# Reading an antibody interface with a lipocalin-like protein

The target is a lipocalin-like domain-containing protein from Bacteroidota: MKKFLLTALIVFASTAGYAQKIDVDKDSGLITVDGRSYAKLIKENAPGQLGINKNFTITNLAGDELLYFVFTQEPERNRMGYETGKILTYYTLNFINSGGTGRRNGTMRAGGAAKLVAKNKLIVDGQIDPAAEKKFLLKYRNR

The starting binder is an antibody Fv: VH: EVQLVESGGGLVKPGGSLKLSCTASGFTSNDGHESWVRQTPEKRLEWVAFINDEGDDKYYPDTVKGRFTISRDNAENTLYLQMSSLKSEDTAIYYCARYHGFVLAYWGLGTTLTVSS VL: DIQMTQSPSSLSASLGGRVTITCKASQDIGIYLAWYQHKPGKGPRLLIHYASILAPGIPSRFSGSGSGRDYSFSISNLEPEDVATYYCLQQWYTLSFGAGTKLELK

Backbone model:
């Protein structure tokens, strides 16, 4: 695999109260943080529902897949197992290398997915940071 | 109150072109997913175009692909359908429709296109 | 393309009665089935989405059920304003409507 200028992947320092500018290029999927290349996002239609719902794949700059955002809907069930008449909508997050899974309720666009990854500092030197993943999954539990 | 209003329908000869517009009002945002759906003289409902909220995904059935183009102006809260190479089979009432979440929830009153020699 | 077979094409029923309309999909569409009411001069009105969930403001005398390929829609305690044509819509991939059911009162 060809190495990109991985020095641009140096972990940015995020301090409390500092607002980072996180952007996703529509054509390339490049995620930038304060203008610096951070990662890439691939947007694909989720199965069903015509182009309304998207799955996202987060890669490093070299194109290695790191994290899936999988659009998920299911009937809500009460503690007795009966359907409540509501539909739960969320993203299931799958960390590819660790097998870790998380859940983020509601819908999001590509920009939201990018912000979630960058603000939580999930990627360091082209890989998921294990400490950041652990902290992230405590907040975004898949249960 | 939310409202969708179509305009631009009329009488066109086969092979002609026409552009439909749909103006939305009363919605909390200007960037919902939208579709055009038509009702034929036989009272069938047929989907003819889809555009996502950002305007970067567009889909069409094979019956209109290459002849119809959906577009949107989110600043003006307006949806368009550019139709060309019109056929008699395109005669219908055309509705714009807007999604609430994952379902077509809001519909206009329709505008009529007649394609006749 | 996903074909929706809607039955019956028309029906006639008495005030206060109950009617049932069915749609069958040519493939599994899961919960992605909606029901619409359509009256001349108006746009279609969403009644049921996700096969069984009433849209906001829709009375509970309207109901829907089904999953997979087979779906049913019922109206109980029929009222004069229920005279309309009813359509199912699949939203699994592309959009396909049933042919419609014209409801008339006896």
């Amino acid at each position: 695999m060809k190495k990109f200028l991985l020095t641009a992947l140096i972990v940015f320092a995020s301090t409390a109260g500092y607002a980072q500018k996180i952007d996703v290029d529509k054509d390339s999927g490049l995620i930038t943080v304060d203008g610096r290349s951070y990662a890439k996002l691939i947007k694909e239609n989720a199965p069903g529902q015509l182009g309304i719902n998207k799955n996202f794949t987060i890669t490093n700059l070299a194109g290695d897949e790191l994290l899936y955002f999988v659009f998920t809907q299911e009937p809500e069930r009460n503690r007795m197992g009966y359907e409540t008449g509501k539909i739960l909508t969320y993203y299931t997050l799958n960390f590819i290398n660790s097998g870790g899974t998380g859940r983020r309720n509601g819908t999001m666009r590509a920009g939201g997915a990018a912000k979630l990854v960058a603000k939580n500092k999930l990627i360091v030197d082209g890989q998921i940071d294990p400490a950041a993943e652990k902290k992230f999954l405590l907040k975004y539990r898949n249960r | 109150e939310v409202q969708l209003v179509e305009s631009g329908g009329g009488l066109v000869k086969p092979g002609g072109s026409l552009k439909l517009s749909c103006t939305a009002s009363g919605f909390t945002s200007n960037d919902g997913h939208e579709s055009w759906v038509r009702q034929t003289p036989e009272k069938r409902l047929e989907w003819v175009a889809f555009i996502n909220d950002e305007g970067d995904d567009k889909y069409y059935p094979d019956t209109v692909k290459g002849r119809f183009t959906i577009s949107r102006d989110n600043a003006e809260n307006t949806l368009y359908l550019q139709m060309s190479s019109l056929k008699s089979e395109d005669t219908a009432i055309y509705y714009c429709a807007r999604y609430h979440g994952f379902v077509l929830a809001y519909w206009g009153l329709g505008t009529t296109l007649t394609v006749s020699s | 393309d996903i074909q929706m077979t809607q039955s019956p094409s028309s029906l006639s029923a008495s005030l206060g009665g109950r009617v049932t309309i069915t749609c069958k999909a040519s493939q599994d569409i899961g919960i992605y089935l909606a029901w619409y009411q359509h009256k001349p001069g108006k746009g279609p009105r969403l009644l049921i989405h996700y096969a069984s969930i009433l849209a906001p403001g829709i009375p509970s005398r309207f109901s829907g059920s089904g999953s997979g390929r087979d779906y049913s829609f019922s109206i109980s305690n029929l009222e004069p304003e229920d005279v309309a044509t009813y359509y199912c819509l699949q939203q699994w991939y592309t959009l396909s409507f049933g042919a419609g059911t014209k409801l008339e009162l006896k």

The site includes the target's P47–N53 loop, strand residues such as F71, Q73 and I87, and the positively charged K43, K54 and R109. Binder residues carry H: or L: for the heavy or light chain, and target residues have no prefix. Numbering is sequential along each chain.

All structures and changes in binding here are computed, not measured. Each variant is compared with the parent, the best design so far.

## 1. L:Q91E

What happens when an amide in CDR-L3 becomes an acid? By the model, L:Q91E is much more likely to bind, and it becomes the parent.

Either residue makes a backbone-to-backbone hydrogen bond with Q49, so the direct contact does not explain the gain. Elsewhere, H:F102 gains a backbone hydrogen bond to Q49 and L:I31 meets P75 and I87, while H:W47 and H:F50 leave L50. The benefit may come from this resettling.

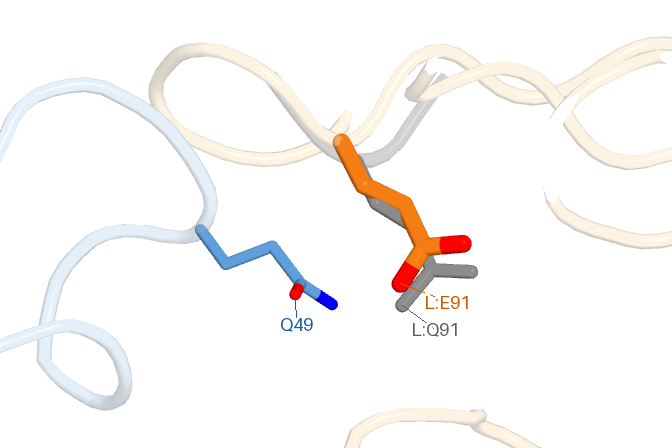
L:Q91E beside Q49, with the old side chain gray, the new one orange and the target's residues blue. Each close-up shows one of several predicted models, with close polar atoms joined by dashes; the text counts only contacts that most of the models share.

## 2. L:W92Y

Can tyrosine stand in for the neighbouring tryptophan? The model rates L:W92Y less likely to bind, so tryptophan stays.

Tryptophan lies against P47 and G48 and bonds to Q49 through the backbone. Tyrosine keeps P47, but its backbone bond goes to G48. The smaller ring may seat the target loop differently.

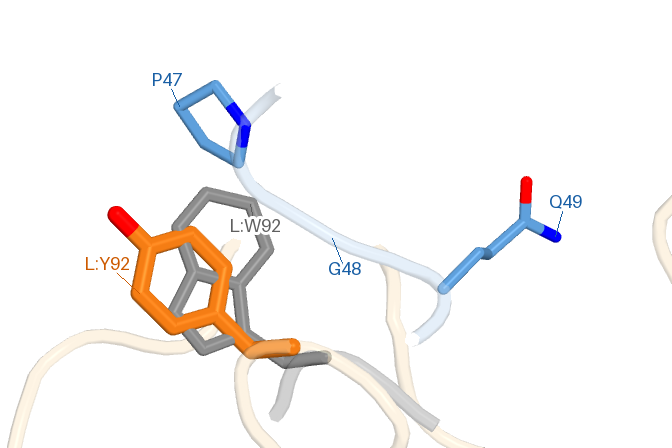
L:W92Y with P47, G48 and Q49.

## 3. L:Y93E

How does another acid in CDR-L3 fare? L:Y93E is predicted to make binding far less likely and is dropped.

The tyrosine rests on L50, whereas glutamate finds no lasting partner. H:F50 and L:L95 pick up L50, but apparently cannot make up for trading an aromatic ring for a charge beside this hydrophobic residue.

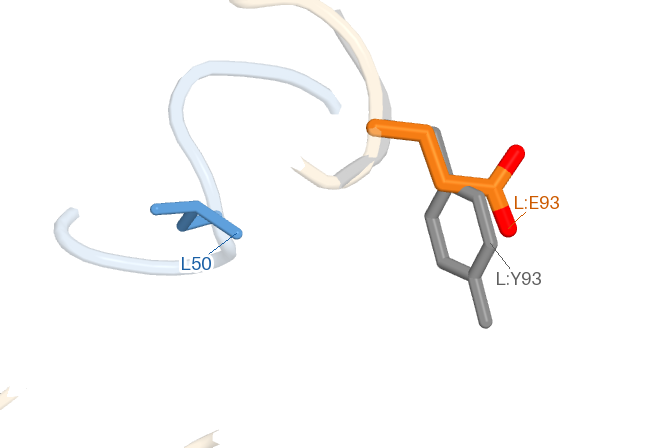
L:Y93E with L50.

## 4. H:D53R/H:F102I

What if a charge reversal in CDR-H2 accompanies a smaller hydrophobic residue in CDR-H3? H:D53R/H:F102I is much less likely to bind in the model, and neither replacement is kept.

The aspartate's salt bridge with R109 gives way to like charges close together. Phenylalanine touches I52, F71, T89 and T107 and has a backbone bond to Q49, while isoleucine retains only I52. Either change could hurt, and this variant cannot separate them.

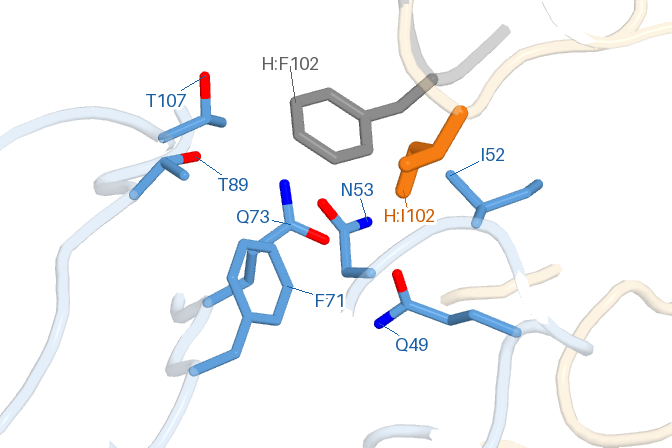
H:F102I among Q49, I52, F71, T89 and T107.

## 5. H:F102R/L:I53F

And arginine at that CDR-H3 position, together with a ring in CDR-L2? The model finds H:F102R/L:I53F more likely to bind, and both replacements enter the parent.

Arginine gives up T89 but keeps the other contacts, adding hydrogen bonds to N53 and the backbone of I52. Its long stem and polar tip seem suited to this mixed surface. L:F53 spreads across G85, K86 and I87, where isoleucine reaches only G85. The credit belongs to the pair.

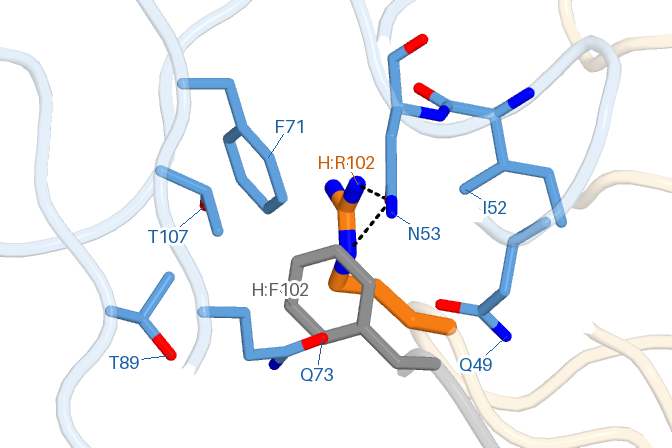
H:F102R among Q49, I52, N53, F71 and T107.

## 6. L:W92Y

What does L:W92Y do in this new parent? The predicted likelihood of binding is about the same, and tryptophan is retained.

This time tyrosine preserves the contacts with P47 and G48 and the backbone bond to Q49. Together with the earlier attempt, this suggests that the arrangement matters more than which ring supplies it.

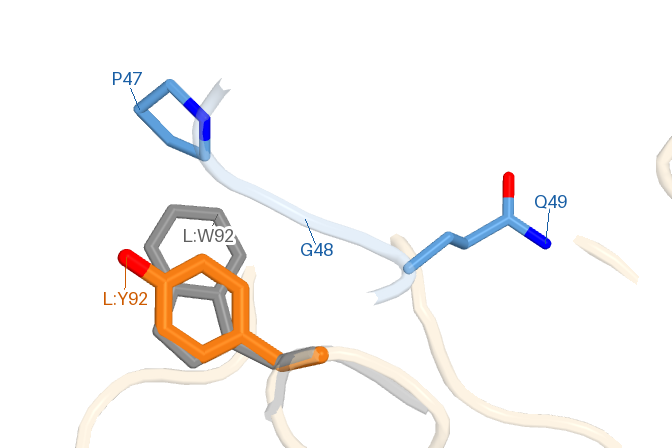
L:W92Y beside P47, G48 and Q49.

## 7. H:D31E

Does the length of an acid in CDR-H1 matter? By the model, H:D31E is about as likely to bind as the parent, which stays.

Both acids form a salt bridge with R109, whose flexible side chain can probably accommodate either reach.

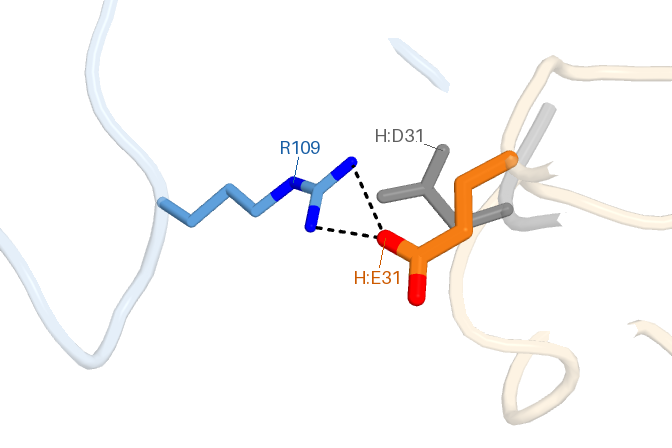
H:D31E with R109.

## 8. H:D53G

What follows from removing an acidic side chain in CDR-H2? H:D53G leaves the modelled chance of binding essentially level and is not adopted.

Glycine loses the salt bridge and only grazes R109. That bridge appears dispensable, perhaps because H:D31 also pairs with R109. Removing a charge is a different test from reversing it, so arginine here may still be harmful.

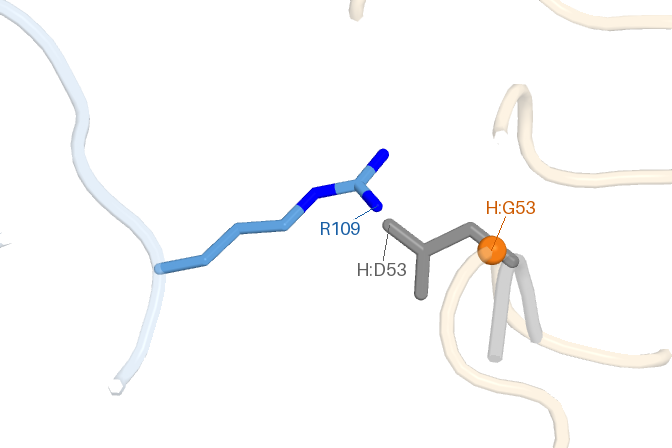
H:D53G with R109.

## 9. H:Y99S

Can a small hydroxyl residue replace a large one in CDR-H3? With H:Y99S, binding becomes far less likely by the model, so tyrosine remains.

The ring leans on I52, while serine makes no stable contact. H:R102 also loses its bonds to N53 and the I52 backbone, and bonds differently to Q49. The tyrosine may both cover I52 and help position the arginine.

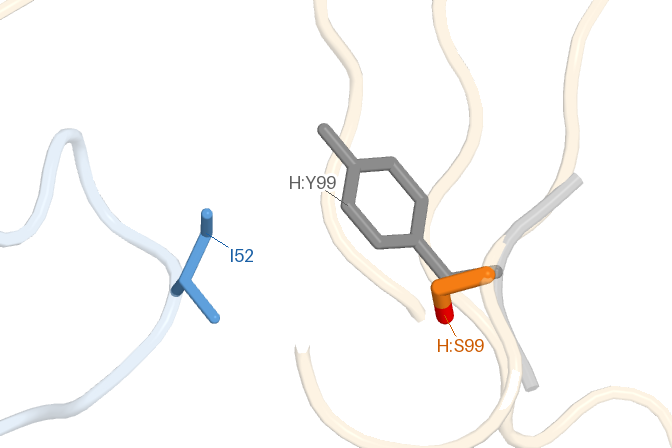
H:Y99S with I52.

## 10. L:I31Y/L:E91L

What about a ring in CDR-L1 combined with leucine in CDR-L3? The model judges L:I31Y/L:E91L less likely to bind, and the parent stands.

Isoleucine touches Q73, P75 and I87, but tyrosine holds none of them steadily. Leucine only brushes Q49, without the backbone bond that glutamate makes. Both positions lose contact, so neither can be assigned the blame alone.

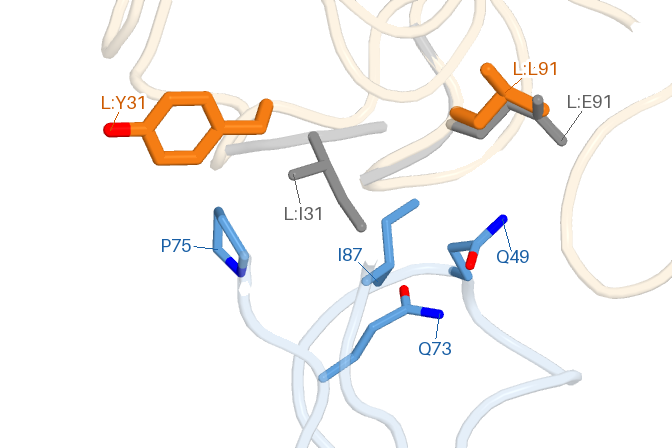
L:I31Y/L:E91L with Q49, Q73, P75 and I87.

## 11. H:D56I

How does a hydrophobic residue do in place of another CDR-H2 acid? H:D56I lowers the predicted likelihood of binding and is set aside.

Aspartate forms a salt bridge with K43, whereas isoleucine merely skims K26. The bridge between H:D31 and R109 disappears too. Acids in the same loop seem unequal in value, since the parent tolerates losing H:D53 to glycine.

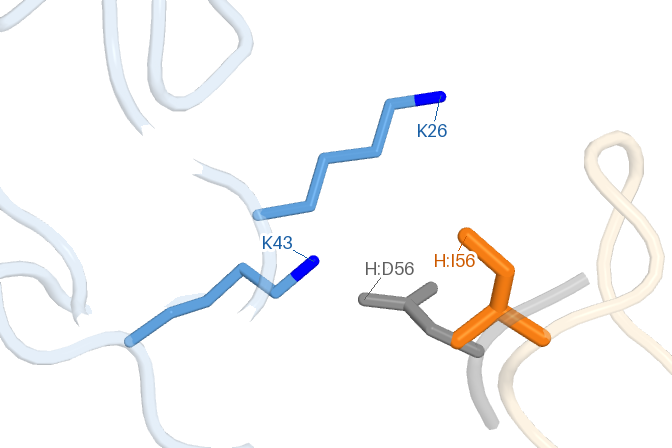
H:D56I with K26 and K43.

## 12. L:F53Y

What does a hydroxyl on the CDR-L2 ring change? L:F53Y is about equally likely to bind in the model, and phenylalanine carries on.

Tyrosine covers the same G85–I87 stretch and adds a hydrogen bond to the K86 backbone. Such a bond may only repay the cost of taking its partners out of water.

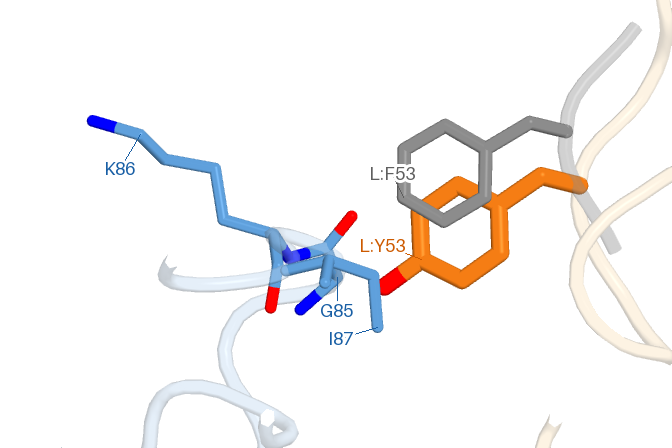
L:F53Y with G85, K86 and I87.

## 13. L:Y32F

And taking a hydroxyl away, in CDR-L1? L:Y32F comes out less likely to bind by the model, so it is discarded.

Tyrosine lies against G48 and Q49 and hydrogen-bonds to N53 and Q73. Phenylalanine touches Q49 and Q73 but cannot make those bonds, and L:Y50 loses its own bond to Q73. This hydroxyl seems to support a polar network.

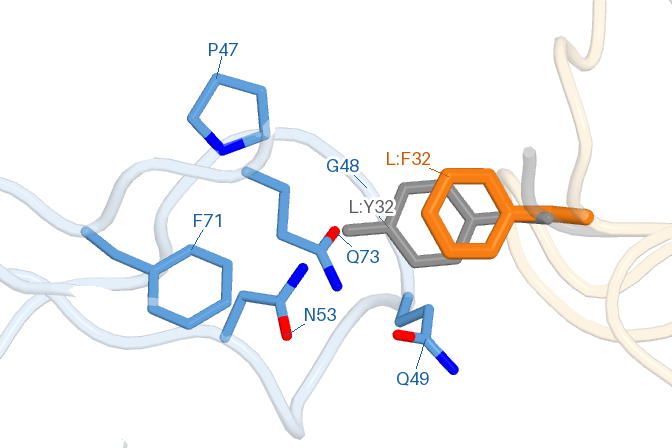
L:Y32F among G48, Q49, N53 and Q73.

## 14. H:Y59I

Can isoleucine do the work of a CDR-H2 tyrosine? Binding is predicted to be less likely with H:Y59I, and the parent is unchanged.

Both residues contact L50, but only tyrosine hydrogen-bonds to N45. That missing bond is a plausible cause, although losses elsewhere, including the bridge from H:D31 to R109, may contribute.

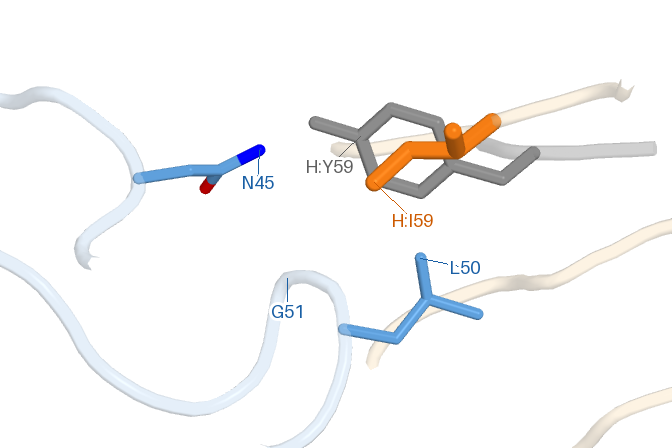
H:Y59I with N45, L50 and G51.

## 15. L:F53M

What if a flexible chain replaces the CDR-L2 ring? The model sees little difference in how likely L:F53M is to bind, and phenylalanine stays.

Methionine keeps I87 and lets go of G85 and K86. Broad coverage here appears unnecessary, which hints, without proving it, that arginine contributes more to the gain from H:F102R/L:I53F.

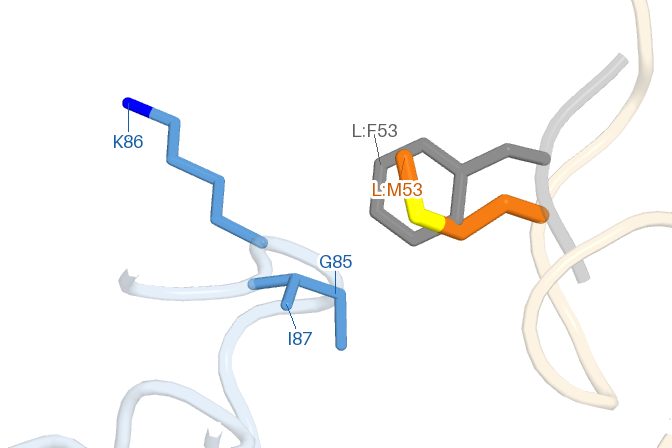
L:F53M with G85, K86 and I87.

## 16. L:I31L

Does moving a side-chain branch in CDR-L1 make a difference? By the model, L:I31L is more likely to bind, and it becomes the parent.

Leucine touches only P75, where isoleucine also meets Q73 and I87. L:Y50 gains a bond to the Q73 backbone, L:Y32 trades its Q73 bond for packing, and H:R102 loses I52. The neighbouring tyrosines may fit better, but these mixed changes do not clearly explain the gain.

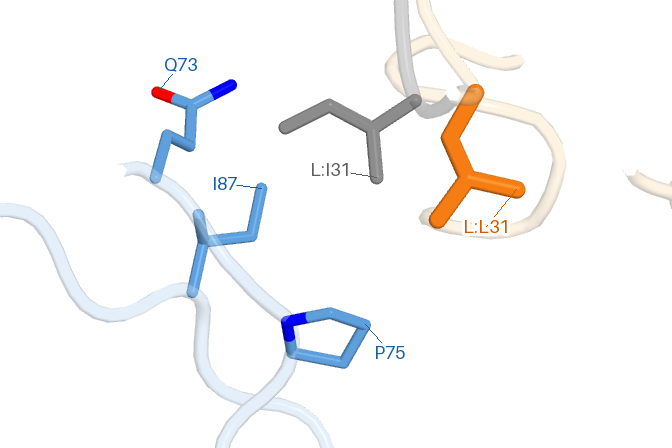
L:I31L with Q73, P75 and I87.

## 17. H:R102L

How does leucine compare with the CDR-H3 arginine? The model makes H:R102L much less likely to bind, so arginine is kept.

Leucine preserves the backbone bond to Q49 and touches N53 and T107, but loses the hydrogen bond to N53 and the contact with F71. Arginine and phenylalanine both reach F71, while leucine and isoleucine do not, so reach may matter alongside polarity.

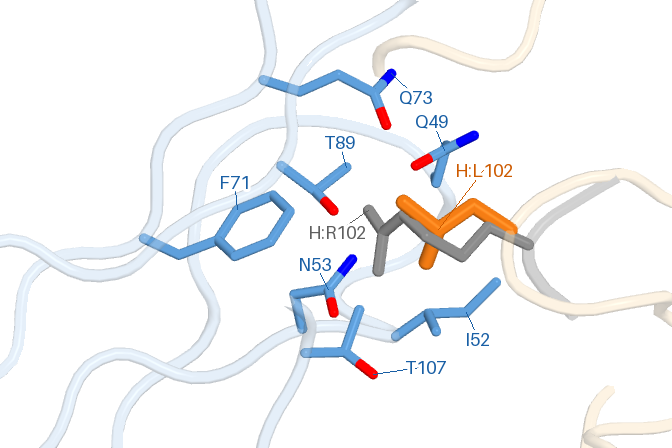
H:R102L among Q49, N53, F71 and T107.

## The resulting design and what the target wants

The best design carries H:F102R/L:I31L/L:I53F/L:Q91E. By the model it is much more likely to bind than the start, and its interface is predicted with confidence.

Its sequence is: VH: EVQLVESGGGLVKPGGSLKLSCTASGFTSNDGHESWVRQTPEKRLEWVAFINDEGDDKYYPDTVKGRFTISRDNAENTLYLQMSSLKSEDTAIYYCARYHGRVLAYWGLGTTLTVSS VL: DIQMTQSPSSLSASLGGRVTITCKASQDIGLYLAWYQHKPGKGPRLLIHYASFLAPGIPSRFSGSGSGRDYSFSISNLEPEDVATYYCLQEWYTLSFGAGTKLELK

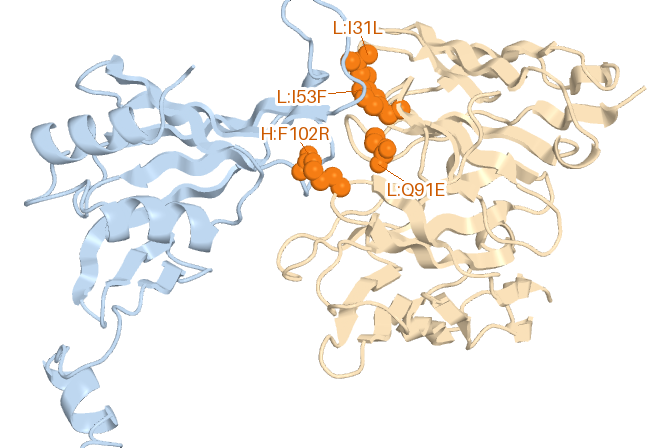
The whole final complex, with the target pale blue, the binder pale orange and side chains that differ from the start as orange spheres.

The predictions favor aromatic residues around the target's P47–N53 loop: H:Y99 on I52, L:Y93 on L50, and a ring at L:92 that preserves the backbone bond to Q49. They favor glutamate at L:91, the reach and hydrogen bonding of arginine at H:102, and tyrosines at L:32 and H:59 for bonds to N53 and N45. Leucine is preferred at L:31, beside P75, and an acid at H:56, facing K43.

There is latitude at H:31 for either acid, at H:53 for glycine, and at L:53 for phenylalanine, tyrosine or methionine. The predictions argue against a small polar residue at H:99, an acid at L:93, shorter branched residues at H:102, and removing the polar groups at L:32, H:56 or H:59. A positive charge facing R109 is also suspect, though it appears only alongside another replacement.